Interviewer: The target is a DUF4315 family protein from Lachnospiraceae, possibly just one domain of it, and the binder is an 89-residue minibinder.

Target: MNRKIKKYLEEIDKTEKKMVELQAYLKGIKAALKEEENNEIIRSIRSKHYNSKELLEVLSGIQNGTVVLSKTGEIQKIEVKKEEPRNERLEKNM

Starting design: GEEEEEEEEEEEEEEEEEDERALRAFARLYLEVAEQLEDELIEKEEEGNPKVQELLERVDRIMDKIRNGEDALSALISLAQDVAEIIDQ

This is the structural model for those sequences.
């Protein structure tokens, strides 16, 4: 077997193994991120004493997957930067 | 080899712990929302509204569902809607 071919095959194998490890690590980070986001929401709710309408917005954001942080007062500042969720690309042409 | 097998087992255990952690964080969040809704209802209860008493009983049932690991999101949304209506009266 050509030594360069063998070398590249070994490098490909090592890289694929690292990709699997990184995918597992990324999954763990995403779970930890969700936990911390929920903890921040809890702290905000406790400190501000949300009324029923504000609480409904929190719950609706969870149900819709838009993360509660987007529409509540103190929580909004974490999600204020809006560059367009990936709905459509027409606005970029304007 | 042997190191790879040990790493795979550790990864599986970590995934289960992380899934449980996320599930508990949602349960904590739902309980906090339920408590805030309960507080608002208790404030309104001094007016003698019998619908408020019914809603307080729903809060207790929803909290029990959350503590038992049951899905309570839809029930909690429905409760929050009804509480908002009563407060606007």
């Amino acid at each position: 077997m050509n030594r360069k071919i063998k070398k590249y095959l070994e490098e490909i194998d090592k890289t694929e193994k690292k990709m699997v490890e990184l995918q597992a690590y990324l999954k763990g980070i995403k779970a930890a991120l969700k936990e911390e986001e929920n903890n921040e929401i809890i702290r905000s709710i406790r400190s501000k004493h949300y009324n029923s309408k504000e609480l409904l917005e929190v719950l609706s954001g969870i149900q819709n997957g838009t993360v509660v942080l987007s529409k509540t007062g103190e929580i909004q500042k974490i999600e204020v930067k809006k560059e367009e969720p990936r709905n459509e690309r027409l606005e970029k042409n304007m | 080899g042997e190191e790879e097998e040990e790493e795979e087992e550790e990864e599986e255990e970590e995934e289960e712990e992380e899934d449980e952690r996320a599930l508990r964080a949602f349960a904590r969040l739902y309980l906090e929302v339920a408590e805030q809704l309960e507080d608002e209802l208790i404030e309104k209860e001094e007016e003698g509204n019998p619908k408020v008493q019914e809603l307080l009983e729903r809060v207790d049932r929803i909290m029990d569902k959350i503590r038992n690991g049951e899905d309570a999101l839809s029930a909690l949304i429905s409760l929050a809607q009804d509480v908002a209506e009563i407060i606007d009266q």

How does the starting design sit?

Designer: Its first and third helices lie against a mostly helical surface. Binder L29, V33 and their neighbours cover a hydrophobic strip that includes target I42, I45, L55 and L59, with salt bridges around the edges. All structures and outcomes here are computational predictions, with no experimental measurements behind them.

Interviewer: With that as the baseline, is the R21G candidate predicted to bind less well?

Designer: Yes, less well. Binder R21, in the first helix, forms a salt bridge with target E35, and with glycine the model finds no reliable pose. Glycine removes the charge and tends to loosen helices, so either could be responsible.

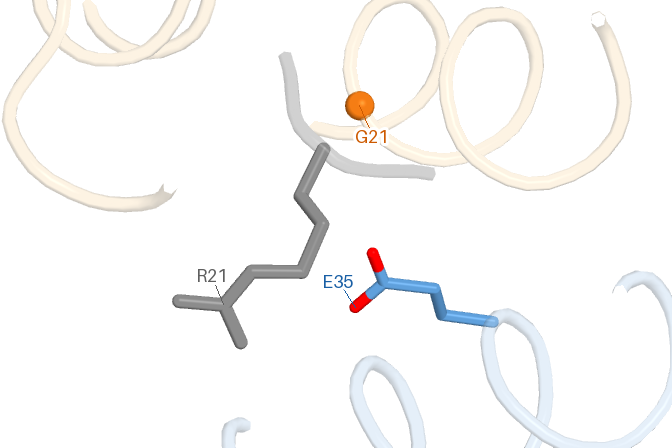
R21G overlaid on the earlier pose near target E35, with the old side chain gray, the new one orange and target residues blue. In every panel, a dashed line is a polar contact in that particular model; the text follows the consensus of the predictions, so the two can differ.

Interviewer: Predicted gain, loss or no change from E32D?

Designer: Loss. Binder E32 rests on target I42 and I45 and pairs with R46. Aspartate leaves the pose uncertain. It keeps the charge but is one carbon shorter, so reach probably matters.

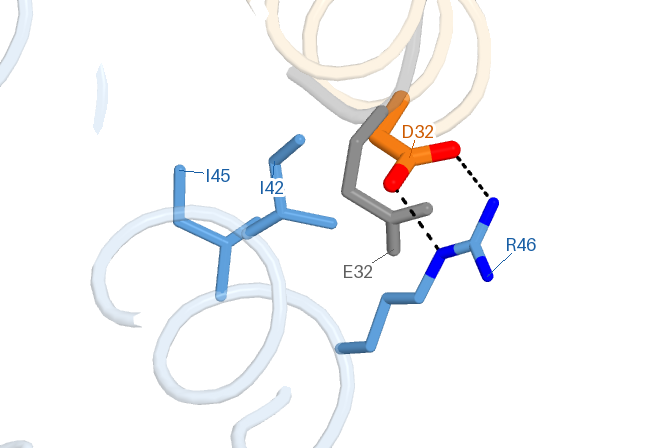
E32D with target I42, I45 and R46.

Interviewer: Does L37I/E47D make this a better binder in the model?

Designer: No, it's about the same. Isoleucine only grazes target S52 and L55, where leucine sits snugly, while binder I77 picks up target L56. Position 47 is in a loop and makes no lasting contact either way.

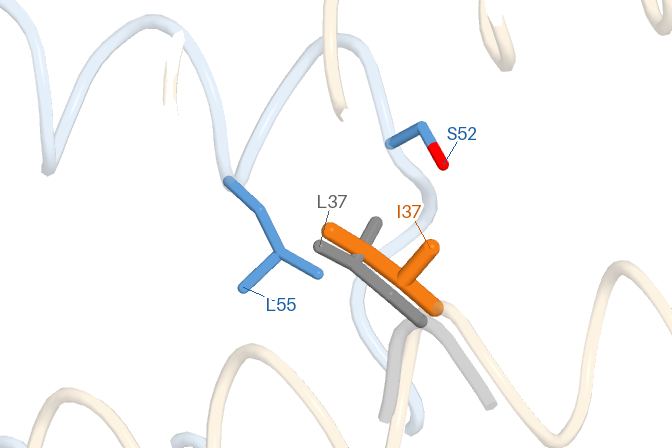
L37I beside target S52 and L55.

Interviewer: Where does Y30A/A80Q stand in predicted binding?

Designer: Level with the baseline. Alanine 30 gives up most of the tyrosine's contact with target L59, while glutamine 80, in the third helix, stays on L56. The pose shifts: binder R21 gains a salt bridge with target E37 but nears the like-charged K71, and binder L29 leaves target I41 and I42. Gains and losses may cancel.

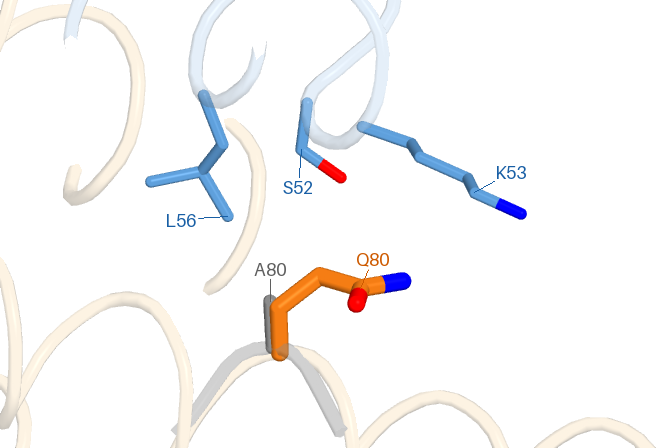
A80Q near target S52, K53 and L56, with the old binder overlaid on the new pose.

Interviewer: Is A25L/A80Q expected to make the binder stickier?

Designer: Yes, stickier, and it becomes the baseline. Binder A25 touches target E35 and N38, whereas leucine reaches N38, I41 and I42. Glutamine 80 extends from target L56 to S52 and K53. The pose shifts, pairing binder R24 with target E35 and loosening contact with I45. Covering the isoleucines plausibly helps, but neither change appears alone.

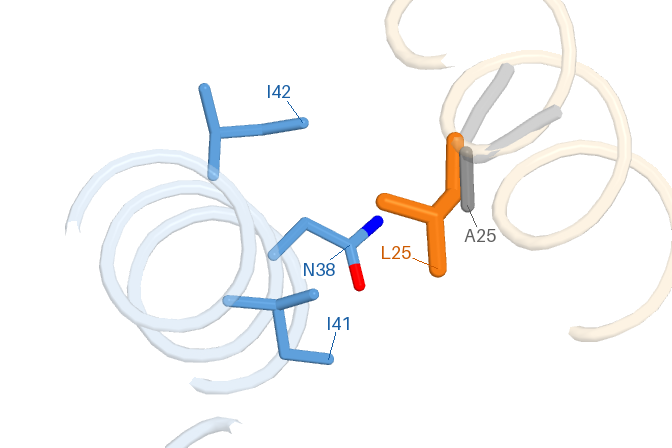
A25L with target N38, I41 and I42, the old binder overlaid on the new pose.

Interviewer: Is E15A/D19A likely to hurt the interaction?

Designer: No, the predicted interaction stays about the same. Neither first-helix position holds on to the target before or after, so these charges seem dispensable.

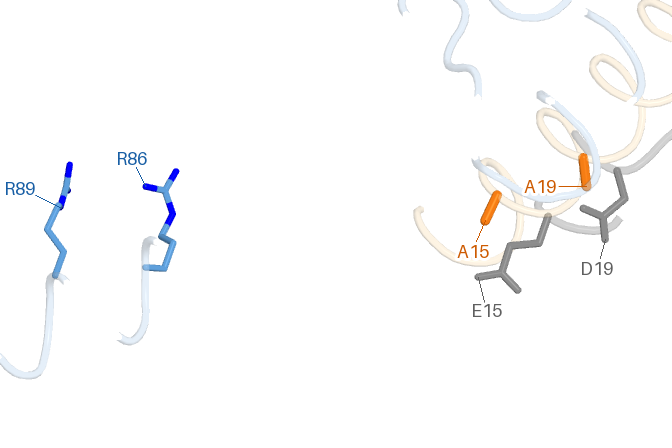
E15A/D19A with target R86 and R89.

Interviewer: Does F26L/L29Y bind less well in the prediction?

Designer: Yes, far less well, and no dependable pose emerges. In the baseline, binder F26 lies on target I62 and Q63, and binder L29 on I42 and L59. A bulky tyrosine with a polar tip may fit that hydrophobic strip poorly, though the two changes can't be separated.

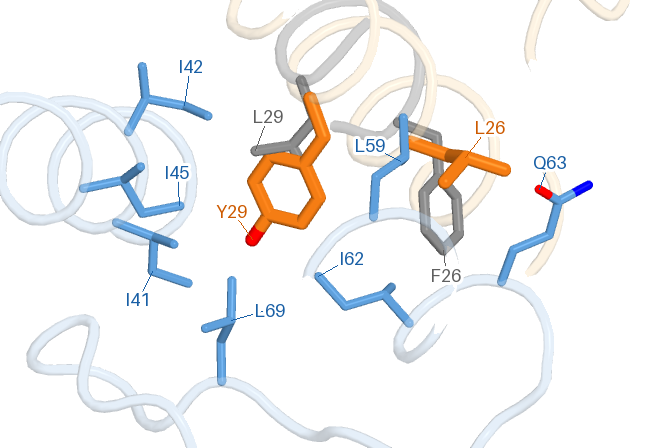
F26L/L29Y among target I41, I42, I45, L59, I62, Q63 and L69.

Interviewer: Is V33I/Q80E a computed gain, a loss or neither?

Designer: A loss. Binder V33 nestles among target L55, L56 and L59, and Q80 meets S52, K53 and L56. The candidate's placement is unresolved. Isoleucine might crowd the leucines, or glutamate might pay for burying charge beside L56, even with K53 nearby.

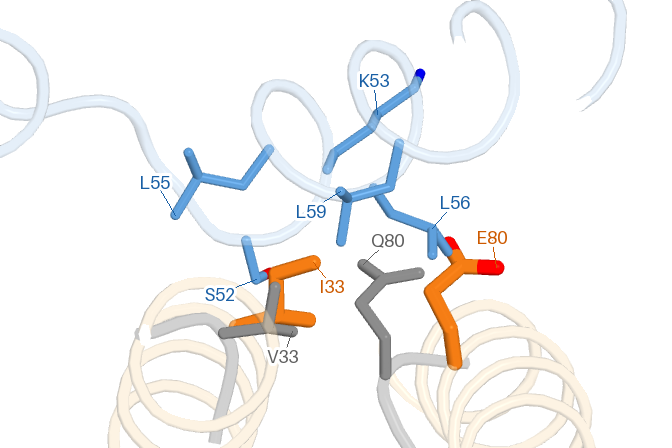
V33I/Q80E with target S52, K53, L55, L56 and L59.

Interviewer: Does F26N/R28Q improve predicted binding?

Designer: No, it's no different. Asparagine 26 only brushes the phenylalanine's partners, target I62 and Q63. Glutamine 28 keeps target I42 but drops the arginine's hydrogen bond to N39. Apparently neither the ring nor that bond is essential.

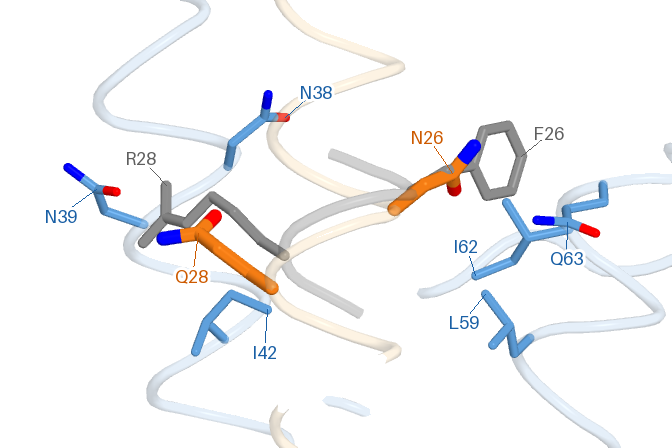
F26N/R28Q near target N38, N39, I42, L59, I62 and Q63.

Interviewer: Where does the model put Q36N/E40Y?

Designer: Behind the baseline, without a trustworthy pose. Binder Q36 lies against target N51, S52 and L55, and binder E40 hydrogen-bonds to S52, including its backbone. Asparagine has less reach and tyrosine can't mimic a carboxylate, so either could weaken this end of the interface.

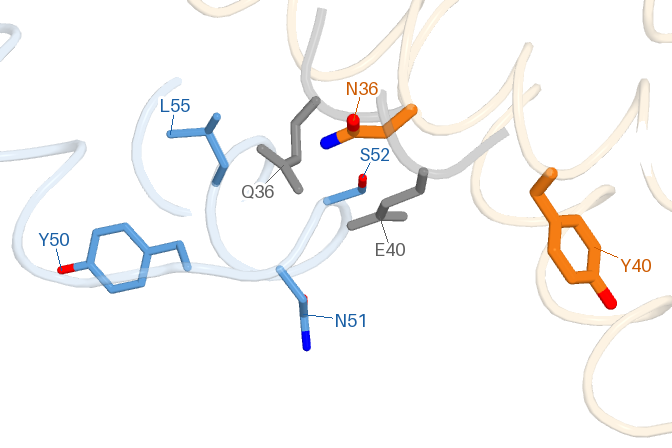
Q36N/E40Y beside target Y50, N51, S52 and L55.

Interviewer: Should E15Q make it stickier?

Designer: No, it's predicted to be about equally sticky. Binder E40 settles against target S52, but position 15 has no steady partner, charged or neutral.

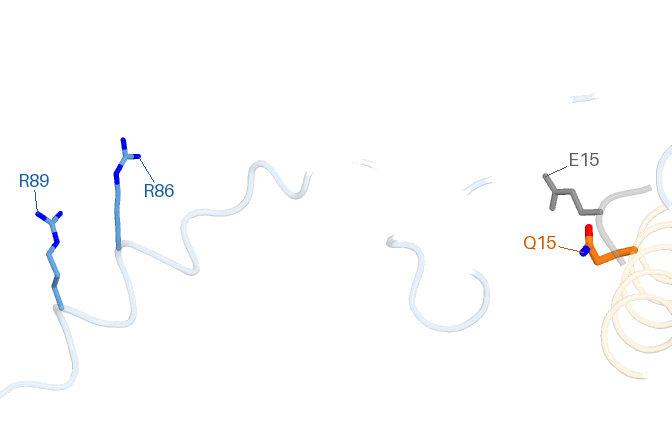
E15Q with target R86 and R89.

Interviewer: Is E11F likely to do any harm?

Designer: No, computed binding stays about the same. This first-helix position is clear of the target, leaving the new ring nothing there to cover.

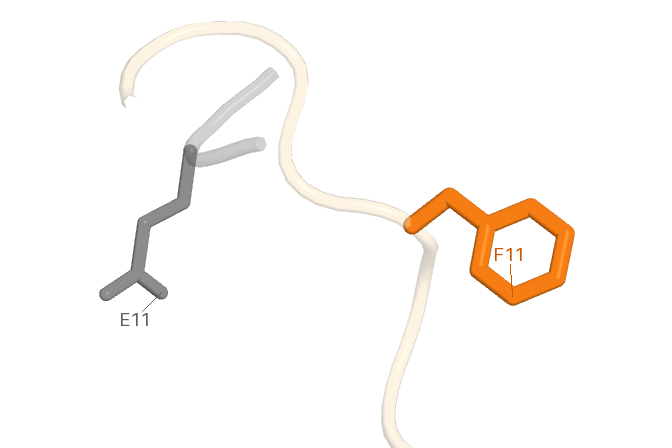
E11F, with the old binder overlaid on the new pose and no target residue close enough to draw.

Interviewer: Is E11I/E15R predicted to bind less well?

Designer: No, just as well. Neither the acids nor their replacements engage the target consistently, so even reversing the charge at 15 appears harmless.

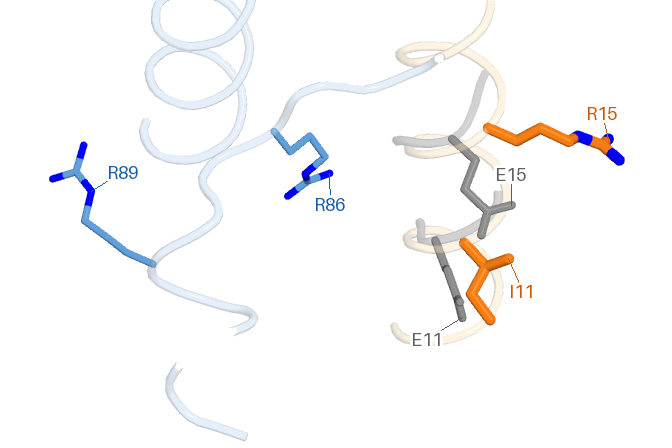
E11I/E15R with target R86 and R89.

Interviewer: Gain, loss or no change expected from E13N/R28Y?

Designer: Loss. Asparagine 13 gives up a salt bridge with target K27. Tyrosine 28 stays on target I42 but switches its hydrogen bond from N39 to R46. Binder R24 loses target E35, and binder L29 loses I42. New contacts elsewhere, including binder L76 on target L56, seem not to make up for this.

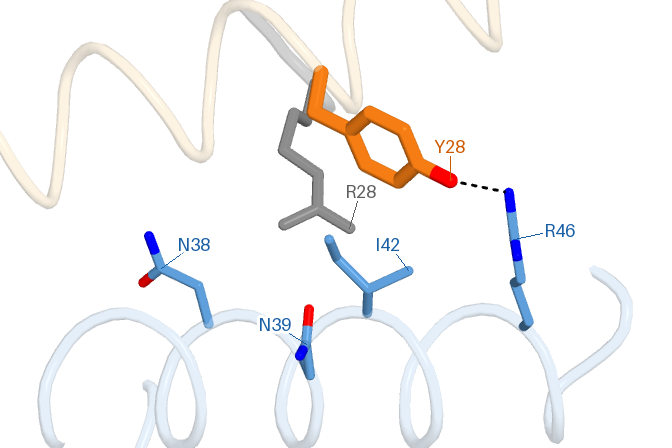
R28Y with target N38, N39, I42 and R46.

Interviewer: Does E32D/L37F make a better binder in the model?

Designer: No, a worse one, with no settled pose. The changes affect binder E32's salt bridge to target R46 and binder L37's contact with S52. E32D is unfavorable alone in the starting design, so this says little about phenylalanine.

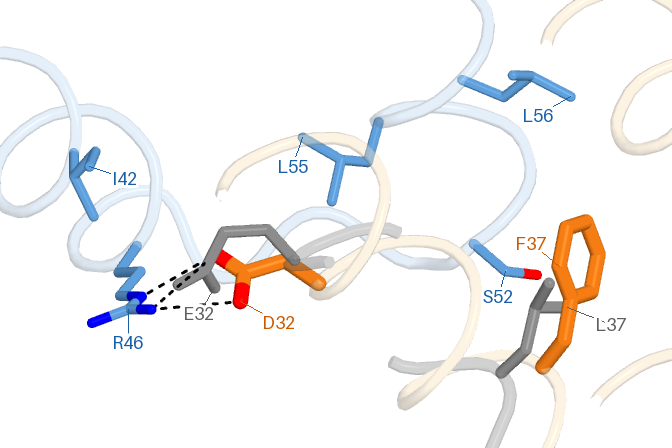
E32D/L37F near target I42, R46, S52, L55 and L56.

Interviewer: Where does L29I/E32D fall in predicted binding?

Designer: Behind the baseline, and its placement is unclear. Isoleucine branches closer to the backbone and may fit differently between target I42 and L59, but the shorter acid facing R46 could explain the result by itself.

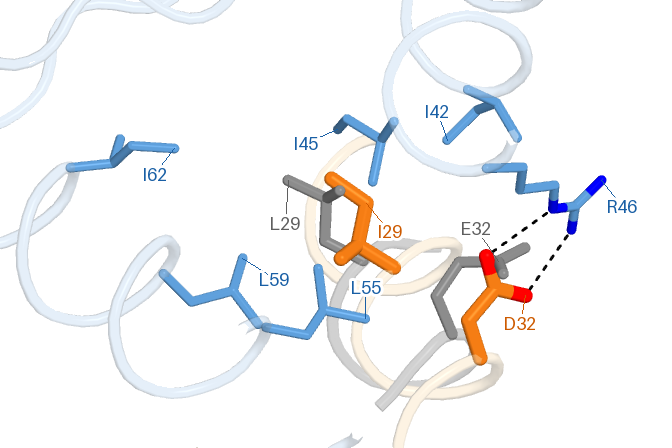
L29I/E32D with target I42, I45, R46, L55, L59 and I62.

Interviewer: Is E17M/F26K modelled as stickier?

Designer: Yes, stickier, and this is now the baseline. Binder E17 hardly reaches target K27, whereas methionine lies on K30 and A31. A lysine's carbon stem and an alanine both suit a flexible nonpolar partner. Lysine 26 lets go of target I62 and Q63. The contacts point toward methionine as the helpful change, but nothing isolates it.

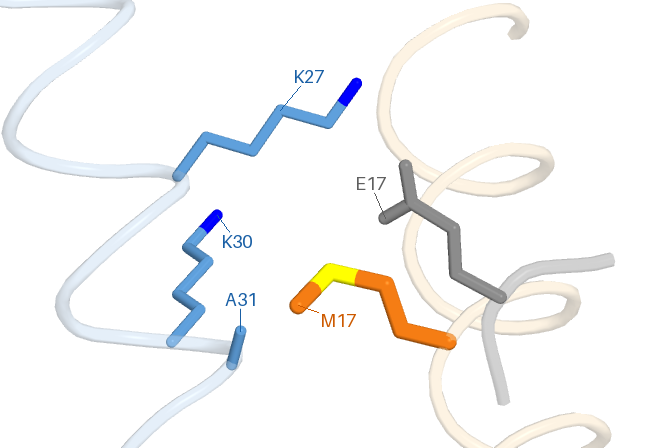
E17M beside target K27, K30 and A31.

Interviewer: Is R28A/L37I likely to hurt?

Designer: Yes, the prediction says it does. Alanine 28 still touches target I42 but loses the hydrogen bond to N39, while position 37 stays on S52. The earlier glutamine also lacks that bond without a penalty, so lost side-chain length may matter more, though L37I could contribute.

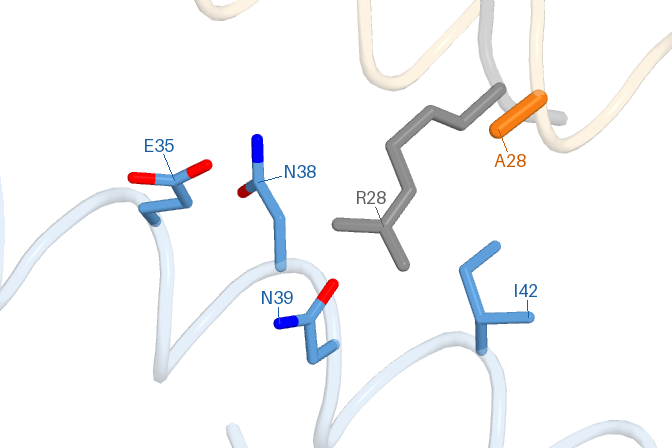
R28A with target E35, N38, N39 and I42.

Interviewer: Is Q36L predicted to bind less well than the baseline?

Designer: No, it binds better in the model and is kept. Leucine retains the glutamine's contacts with target N51 and S52 and adds L55, although binder V33 slips off target L59. A nonpolar side chain probably suits this edge of the hydrophobic strip.

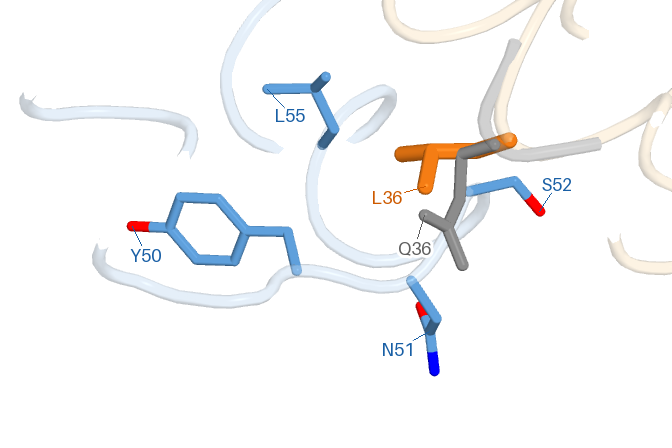
Q36L near target Y50, N51, S52 and L55.

Interviewer: Which design comes out best overall?

Designer: That one, carrying E17M/A25L/F26K/Q36L/A80Q. It is predicted to bind far better than the start, with a confidently modelled interface.

Final design: GEEEEEEEEEEEEEEEMEDERALRLKARLYLEVAELLEDELIEKEEEGNPKVQELLERVDRIMDKIRNGEDALSALISLQQDVAEIIDQ

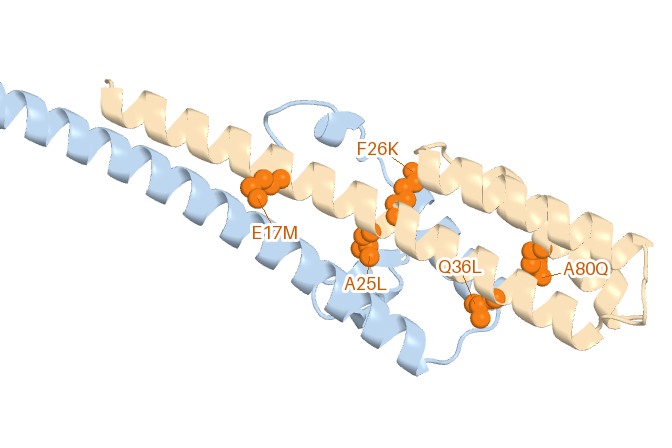
The final complex, with the target pale blue, the binder pale orange and side chains that differ from the start as orange spheres.

Interviewer: What does this target want from a binder?

Designer: The predictions favor nonpolar side chains along the first helix: binder L25 on target I41 and I42, L29 on I42, I45 and L59, V33 on L55 and L56, and L36 on L55. Binder M17 extends that cover to target K30 and A31, and the third helix closes over L56 with L76, I77 and Q80. Q36L is the only improvement traceable to a single change.

Around that core, they favor polar side chains with enough reach: binder E32 for target R46, R24 for E35, E40 for S52, and R21, which now hydrogen-bonds to N38. Position 28 appears to suit arginine or glutamine. Position 26 needs no aromatic ring, and changes at 11, 15 and 19 make little predicted difference.

They argue most directly against glycine at 21 and aspartate at 32. Tyrosine at 28, 29 or 40, alanine at 28, isoleucine at 33, asparagine at 36 and glutamate at 80 also call for caution, though each appears only alongside another change.